The target was the UPF0102 protein FHR99_001325 from Gammaproteobacteria.

Target sequence: MRRKATAANRTQFGNFVEEQTCRWLTQQGVHILERNFRCRSGEIDIIGRHRGFLVFIEVRFRRSNRYGGAAASVDARKQLKLAKAAQFFLLRHRALQNAACRFDVIAVSGKNVQPGSDQLEFDWHRAAFSLDDISHAF

Starting minibinder: SNEFVPYFYNINGRSFIAMVFRLGPDRLRVIELLVDDDANEDDDFEDYVTVSSFDEDMTEEELLERVRRAAQ

Folding the sequences together gives this model.
Amino acid sequence: MRRKATAANRTQFGNFVEEQTCRWLTQQGVHILERNFRCRSGEIDIIGRHRGFLVFIEVRFRRSNRYGGAAASVDARKQLKLAKAAQFFLLRHRALQNAACRFDVIAVSGKNVQPGSDQLEFDWHRAAFSLDDISHAF
Amino acid sequence: SNEFVPYFYNINGRSFIAMVFRLGPDRLRVIELLVDDDANEDDDFEDYVTVSSFDEDMTEEELLERVRRAAQ
């Protein structure tokens, strides 16, 4: 049976990738604030603080051979959903409303078929898109 | 001790991911086997489709053979 992963029905692999990504981000100096933030308008995989920024992070798993030119690209519809969810998060967290914000993408890929510990590669695209990019898409 | 790890395959141009619990030497419990849906160009892990579940533990060679069969 084929089934797309959803927020309510995520695959075990999806859960593994997110956990490994959080571990990796912590090693890179990100302080994780929240995971799997959901609202009516969308969802955010990871929310953290990094070098004075409040960072809204999208995690994507990619085959390595499909990383051509636009590897960090997130389509405009998904960018809008992420931005709306970020706005909702800020409404609920007044202490963070004046923070400089950033939208990042973590492109994750598998490297080896051998069994072992962490076989994932992480490609961190800081400031992968902005609200200005969305406005120019019209 | 037991490990919960991915096994990655690329066979006949198709990508497969087996999430596996290693129970001992050459004894794997396959939790899920995912395949890249070639009809979907979005590369998120949300676009991988569960192929099947497995009732019995298997060896690495048995898992590879099942993936090869699924890749045909």

All structures and binding effects here were computed, not measured.

## Mutant 1: F45Y

The starting design was the first template, meaning the best binder so far. Its loop residue F45, which rested against target F13, G14, V59 and F61, became tyrosine. Computed binding hardly moved, and the mutation was not kept. Y45 found no lasting partner, and binder D43 left target R62; the contacts did not explain why this cost so little.

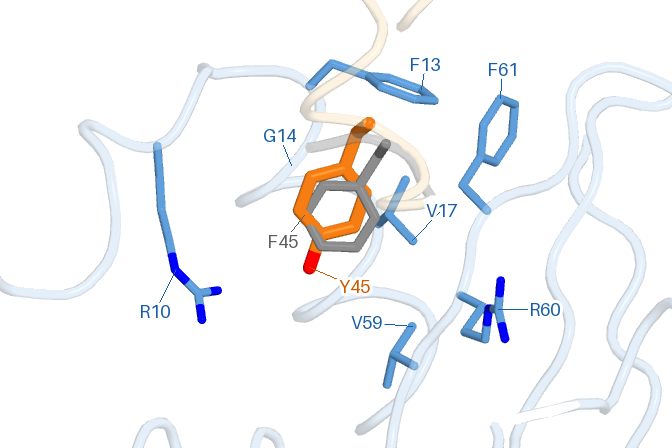
F45Y near target F13, G14, V59 and F61, with the old side chain gray, the new one orange and target residues blue. In every panel, a dashed line is a polar contact in that particular model; some don't hold up in repeat predictions, and the text doesn't count them.

## Mutant 2: M19F and R66F

Binder M19, on strand 2, lay against target F13 and F16, while the binder's helical R66 had no stable target contact. Predicted affinity fell sharply, and the pair was dropped. No reliable binding arrangement emerged. A rigid ring at position 19 may have crowded the target's phenylalanines, but neither mutation was tested alone.

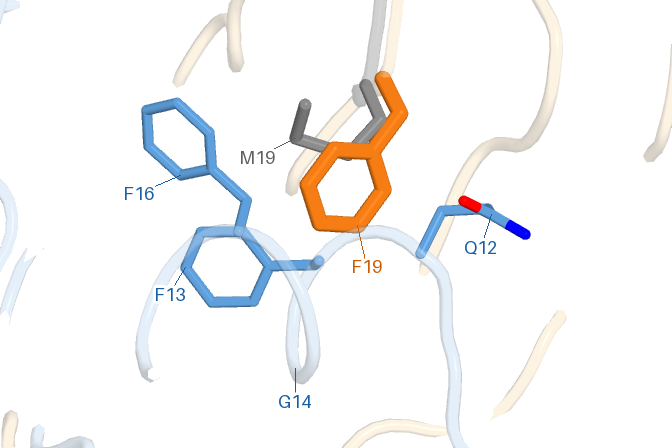
M19F overlaid on the template's pose, beside target F13 and F16.

## Mutant 3: E46N

In a binder loop, E46 grazed target K4 and A5. The predicted effect of asparagine was neutral, so the template stayed. N46 made no persistent contact, while binder R22 gained a hydrogen bond to the backbone of target G116. The charge at position 46 seemed dispensable.

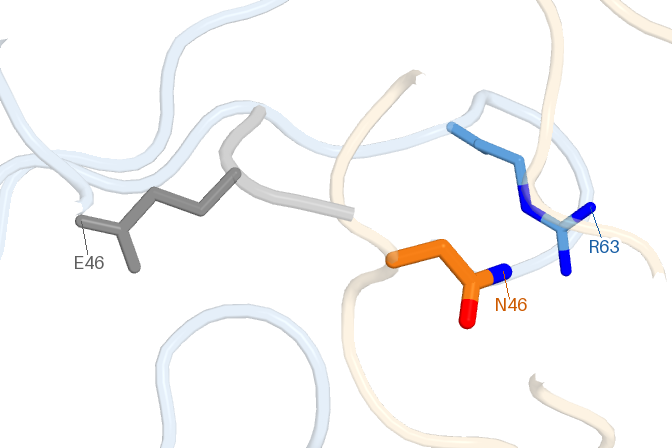
E46N near target R63, with the template overlaid on the mutant's pose.

## Mutant 4: I31V

Binder I31, on strand 3, only brushed target Q12. The valine mutant ranked level with the template and was set aside. V31 touched Q12 just as lightly, suggesting that the extra methyl group had contributed little.

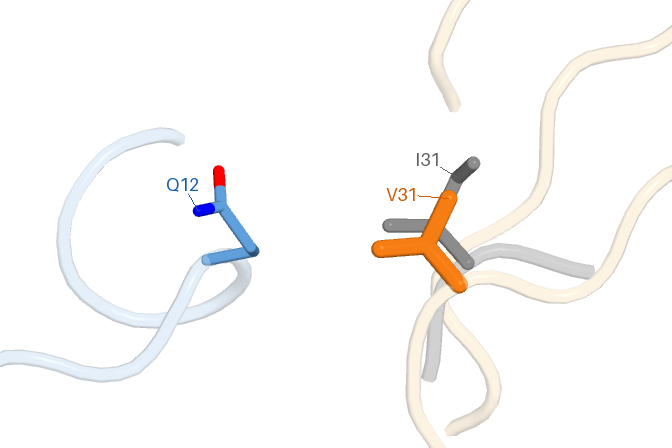
I31V beside target Q12.

## Mutant 5: V20S

On the binder's strand 2, V20 had no lasting contact with the target. Computed binding went up with serine, and this mutant became the template. S20 had no steady partner either, but the pose shifted. Binder F4 now met target F13 and F16, binder M19 reached target N9, and binder E32 let go of target T11 and Q12. The benefit was probably indirect, arising from how the sheet sat on the target.

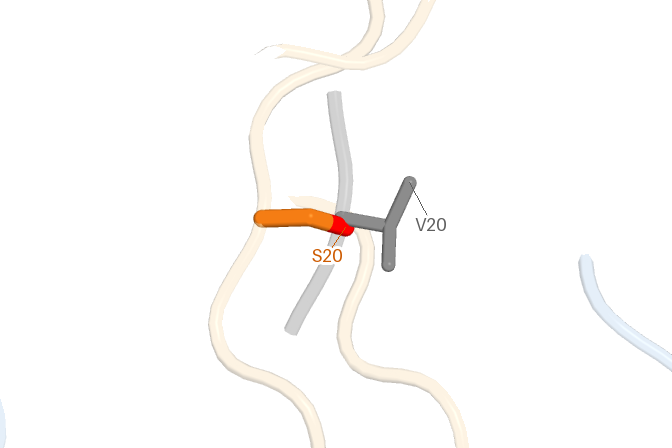
V20S, with no target residue near enough to be drawn.

## Mutant 6: F8I

Binder F8, on strand 1, nestled among target F13, F61, G110 and L120. Isoleucine brought a predicted loss, so F8 stayed. I8 kept the first three partners and made a backbone hydrogen bond to target Q119, but lost L120. Despite new polar contacts elsewhere, the smaller, branched side chain probably filled this hydrophobic patch less well than a ring.

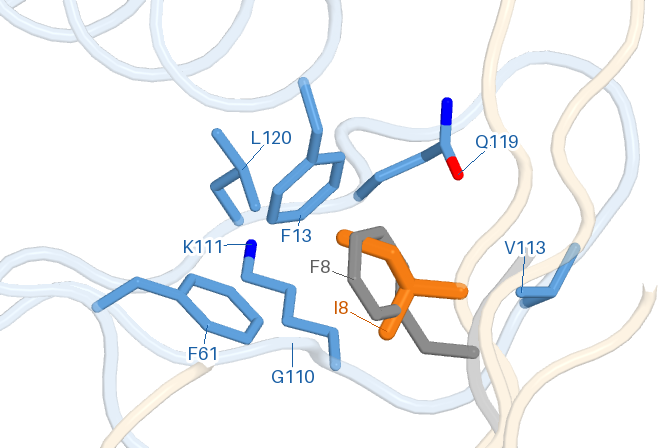
F8I among target F13, F61, G110, Q119 and L120.

## Mutant 7: N10D and E41D

Binder N10, on strand 1, made a backbone hydrogen bond to target N112. Binder loop residue E41 made one to target R62 and leaned on target Y67. The double mutant ranked higher and became the template. D10 only skimmed target R63 and N112, while D41 lay against target S64 and Y67. Added negative charge may have suited this arginine-rich region, though the two mutations' shares could not be separated.

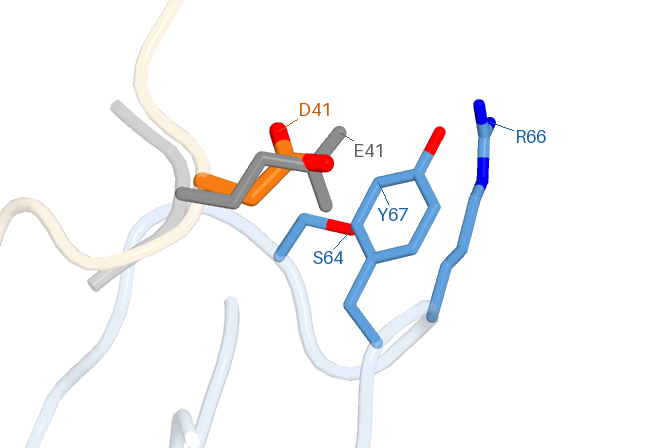
E41D beside target S64, R66 and Y67.

## Mutant 8: V5P

Binder loop residue V5 made glancing contact with target Q119. The predicted effect of proline was strongly negative, and valine was retained. The mutant could not be placed confidently on the target. Proline restricts the backbone and lacks an amide hydrogen, so it may have distorted the segment carrying binder F4 and P6.

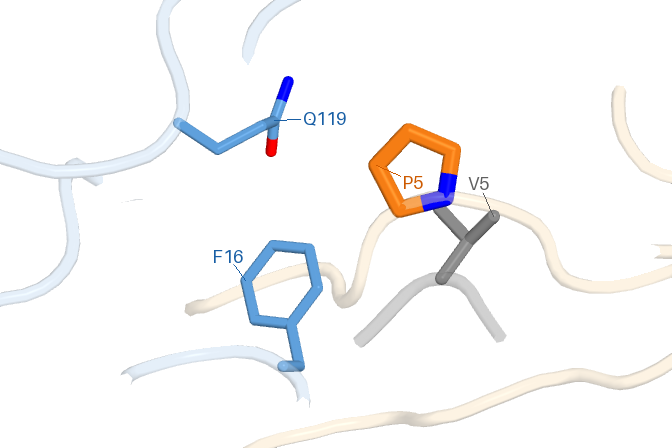
V5P near target F16 and Q119.

## Mutant 9: Y9N

On strand 1, binder Y9 scarcely reached target N112. Computed binding went down steeply with asparagine, which was discarded. The modelled complex was too uncertain to interpret. With so little direct contact to lose, the likely cause was removal of a ring that supported the binder's own sheet.

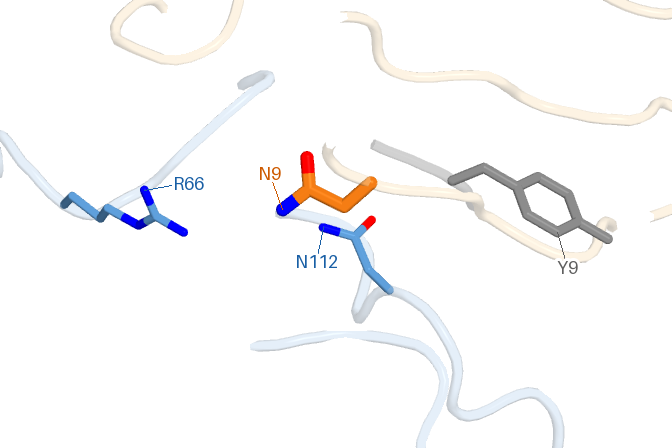
Y9N overlaid on the template's pose, near target R66 and N112.

## Mutant 10: E60Y

From the binder's helix, E60 lightly touched target P115. Predicted affinity held steady with tyrosine, and the template was unchanged. Y60 settled against P115, a common pairing of rings. Elsewhere, binder D36 gained a salt bridge to target R63 while binder D41 lost target S64 and Y67, so the changes may have cancelled.

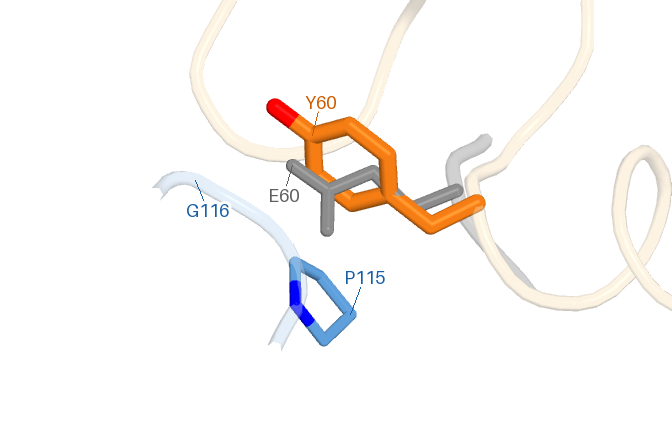
E60Y beside target P115 and G116.

## Mutant 11: D43G

Binder loop residue D43 shared a backbone-to-backbone hydrogen bond with target R63. Glycine gave a predicted gain and was carried forward. The bond survived, since it required no side chain. Glycine may have let the loop form it with less strain, or eased repulsion among neighboring acidic residues.

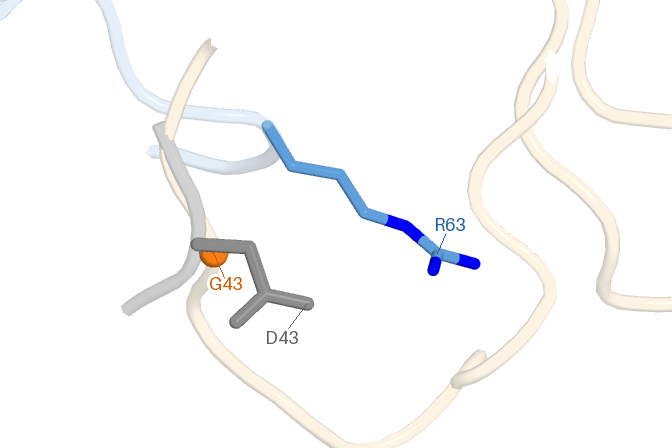
D43G beside target R63.

## Mutant 12: Y9F

Binder Y9, still grazing target N112, lost only its hydroxyl. The mutant ranked about the same and was not adopted. F9 kept that light touch, and binder E46 gained a salt bridge to target R10. Set beside Y9N, this suggested that the ring mattered more than the polar group.

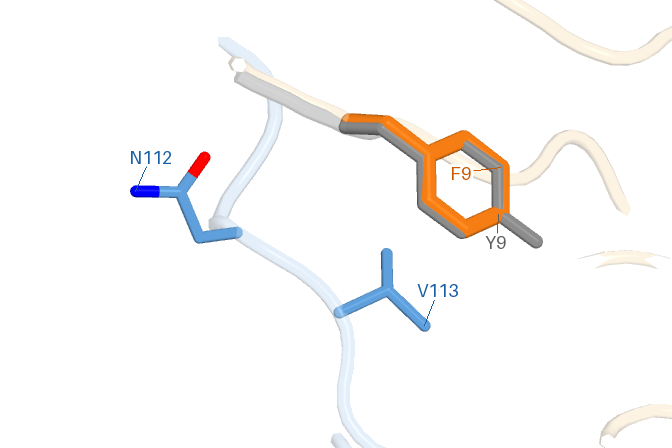
Y9F near target N112 and V113.

## Mutant 13: T50V

On strand 4, binder T50 lay against target R3, paired with it backbone to backbone, and also hydrogen-bonded to its backbone through the side chain. Predicted affinity rose with valine, which entered the template. V50 kept the packing and backbone pairing without the hydroxyl bond, while binder E32 left target A5. Valine's preference for strands and its nonpolar fit against the arginine's stem plausibly outweighed those losses.

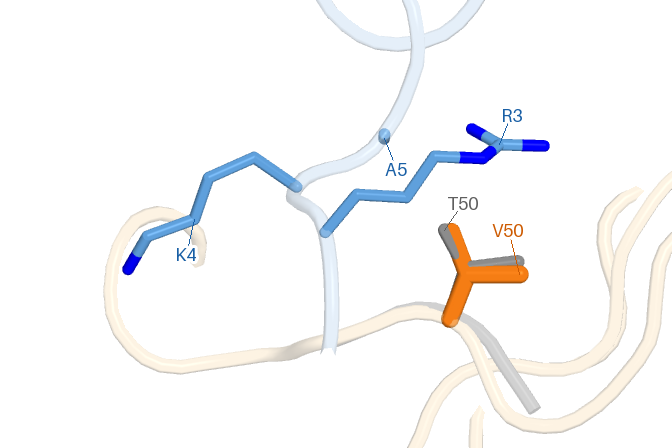
T50V alongside target R3, K4 and A5.

## Mutant 14: F21Y

Binder F21, on strand 2, rested on target Q12. Adding a hydroxyl left computed binding essentially unchanged, and F21 stayed. Y21 touched Q12 only faintly, while binder E60 closed onto target P115, perhaps in compensation.

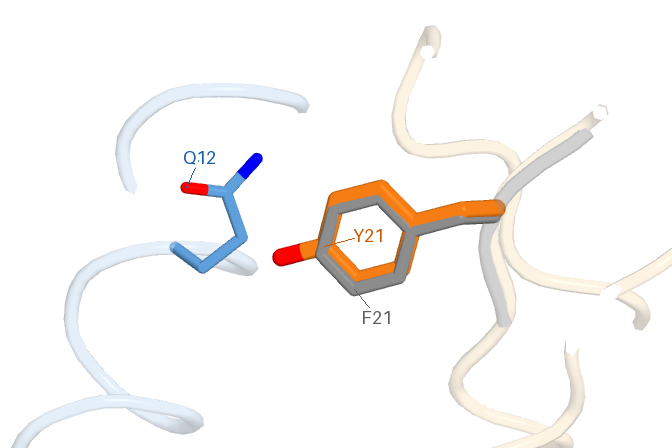
F21Y beside target Q12.

## Mutant 15: Y9F

The same mutation as in mutant 12 was made with V50 in place, where binder Y9 again brushed target N112. There was neither a predicted gain nor a loss, and the template stood. F9 now leaned on target V113, and binder P6 gained a backbone hydrogen bond to target Q119. Either aromatic residue appeared adequate.

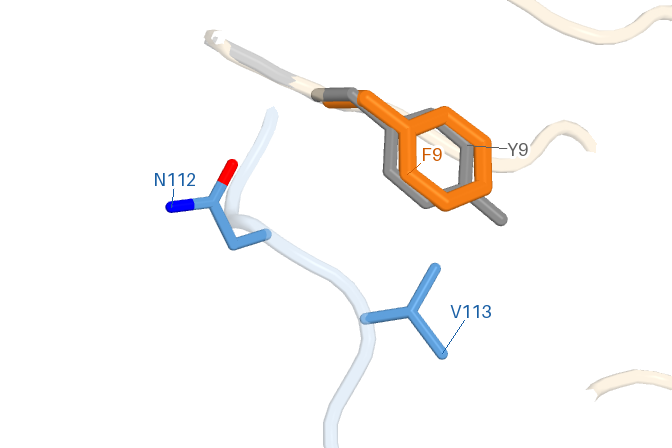
Y9F with target N112 and V113.

## Mutant 16: D38E and S53D

Binder loop residue D38 made a backbone hydrogen bond to target R63, and binder S53, on strand 4, hydrogen-bonded to target R3. The pair ranked alongside the template and was not kept. E38 preserved its bond, and D53 formed a salt bridge with R3. Any benefit may have been offset as binder D36 lost its backbone bond to R63 and binder F45 left target A5.

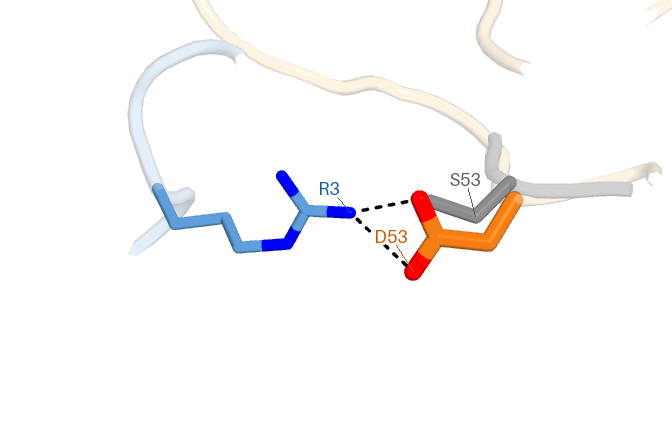
S53D beside target R3.

## Mutant 17: D42S and S52A

Binder loop residue D42 held target R62 by a salt bridge and a backbone hydrogen bond, and lay against target Y67. Binder S52, on strand 4, had no regular partner. The predicted effect was negligible, so neither mutation was retained. S42 kept only the backbone bond, and A52 remained unengaged. Binder D44 took up a salt bridge with R62, suggesting that the loop's acids could cover for one another.

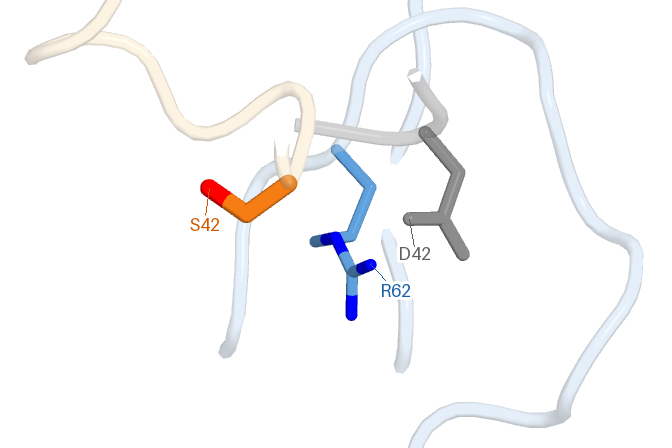
D42S near target R62, with the template overlaid on the mutant's pose.

## Mutant 18: D38P

Binder D38, with its backbone hydrogen bond to target R63, became proline. Predicted affinity stayed about level, and the template remained. Backbone bonds to R63 vanished at binder positions 13, 36 and 38, as did the salt bridge from binder D37 to target R2. Binder N40 gained a backbone bond to R63, so the loop apparently could rearrange at little cost.

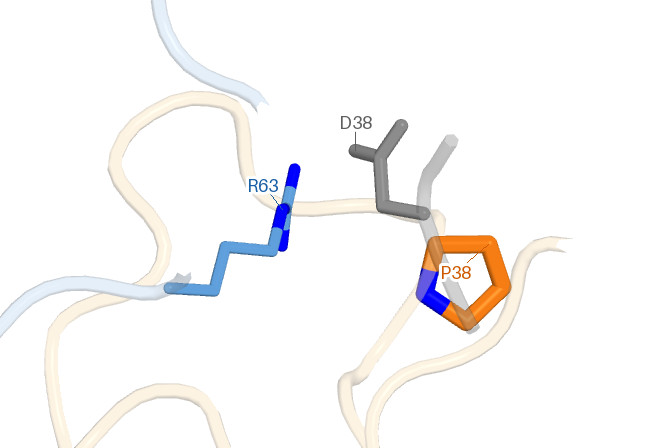
D38P near target R63.

## Mutant 19: F21Y and S53D

Binder F21 sat against target Q12, and binder S53 hydrogen-bonded to target R3. Together the mutations produced a large predicted loss and were rejected. No dependable pose was found. F21Y had been tolerated alone and S53D alongside D38E, and those earlier contacts did not explain this result.

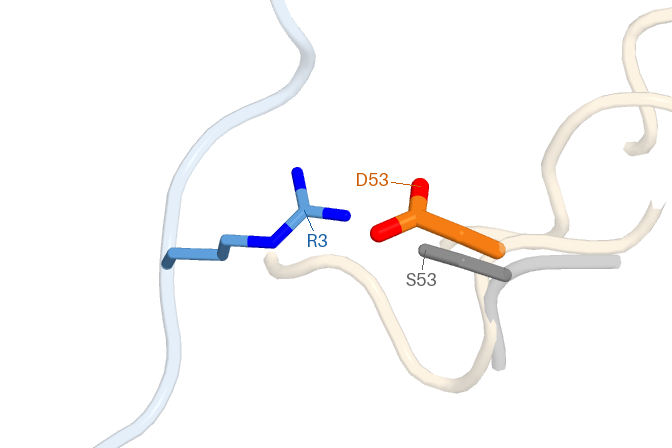
S53D overlaid on the template's pose, beside target R3.

## The final design and its lessons

The best design was mutant 13, which carried N10D, V20S, E41D, D43G and T50V. It ranked far higher than the start, with a confidently predicted interface.

Final sequence: SNEFVPYFYDINGRSFIAMSFRLGPDRLRVIELLVDDDANDDGDFEDYVVVSSFDEDMTEEELLERVRRAAQ

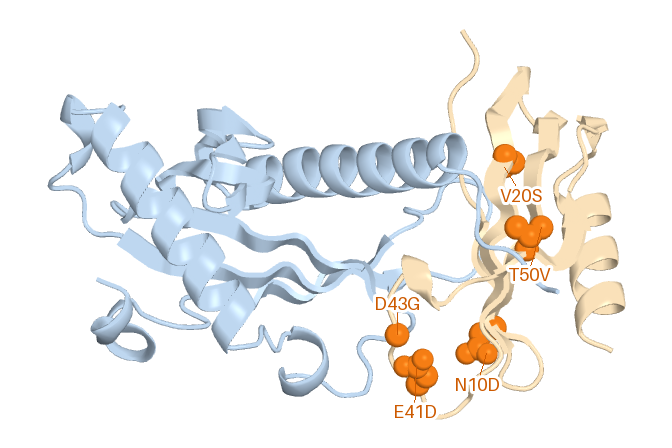
The final complex, with the target pale blue, the binder pale orange and side chains that differ from the start as orange spheres.

The predictions favored a hydrophobic binder face, built from F4, P6, F8, I17 and M19, over target F13, F16 and F61, with phenylalanine preferred to isoleucine at position 8. An acidic binder loop complemented the target's arginines, with D36, D37 and D42 pairing with target R63, R2 and R62, respectively, although individual contacts were replaceable. Where backbones paired, glycine was favored at binder position 43 and valine at 50. Serine at 20 was also preferred, as were aspartates at 10 and 41 taken together.

The predictions argued for keeping an aromatic ring at binder position 9, and for avoiding proline at 5 and the combinations M19F with R66F and F21Y with S53D.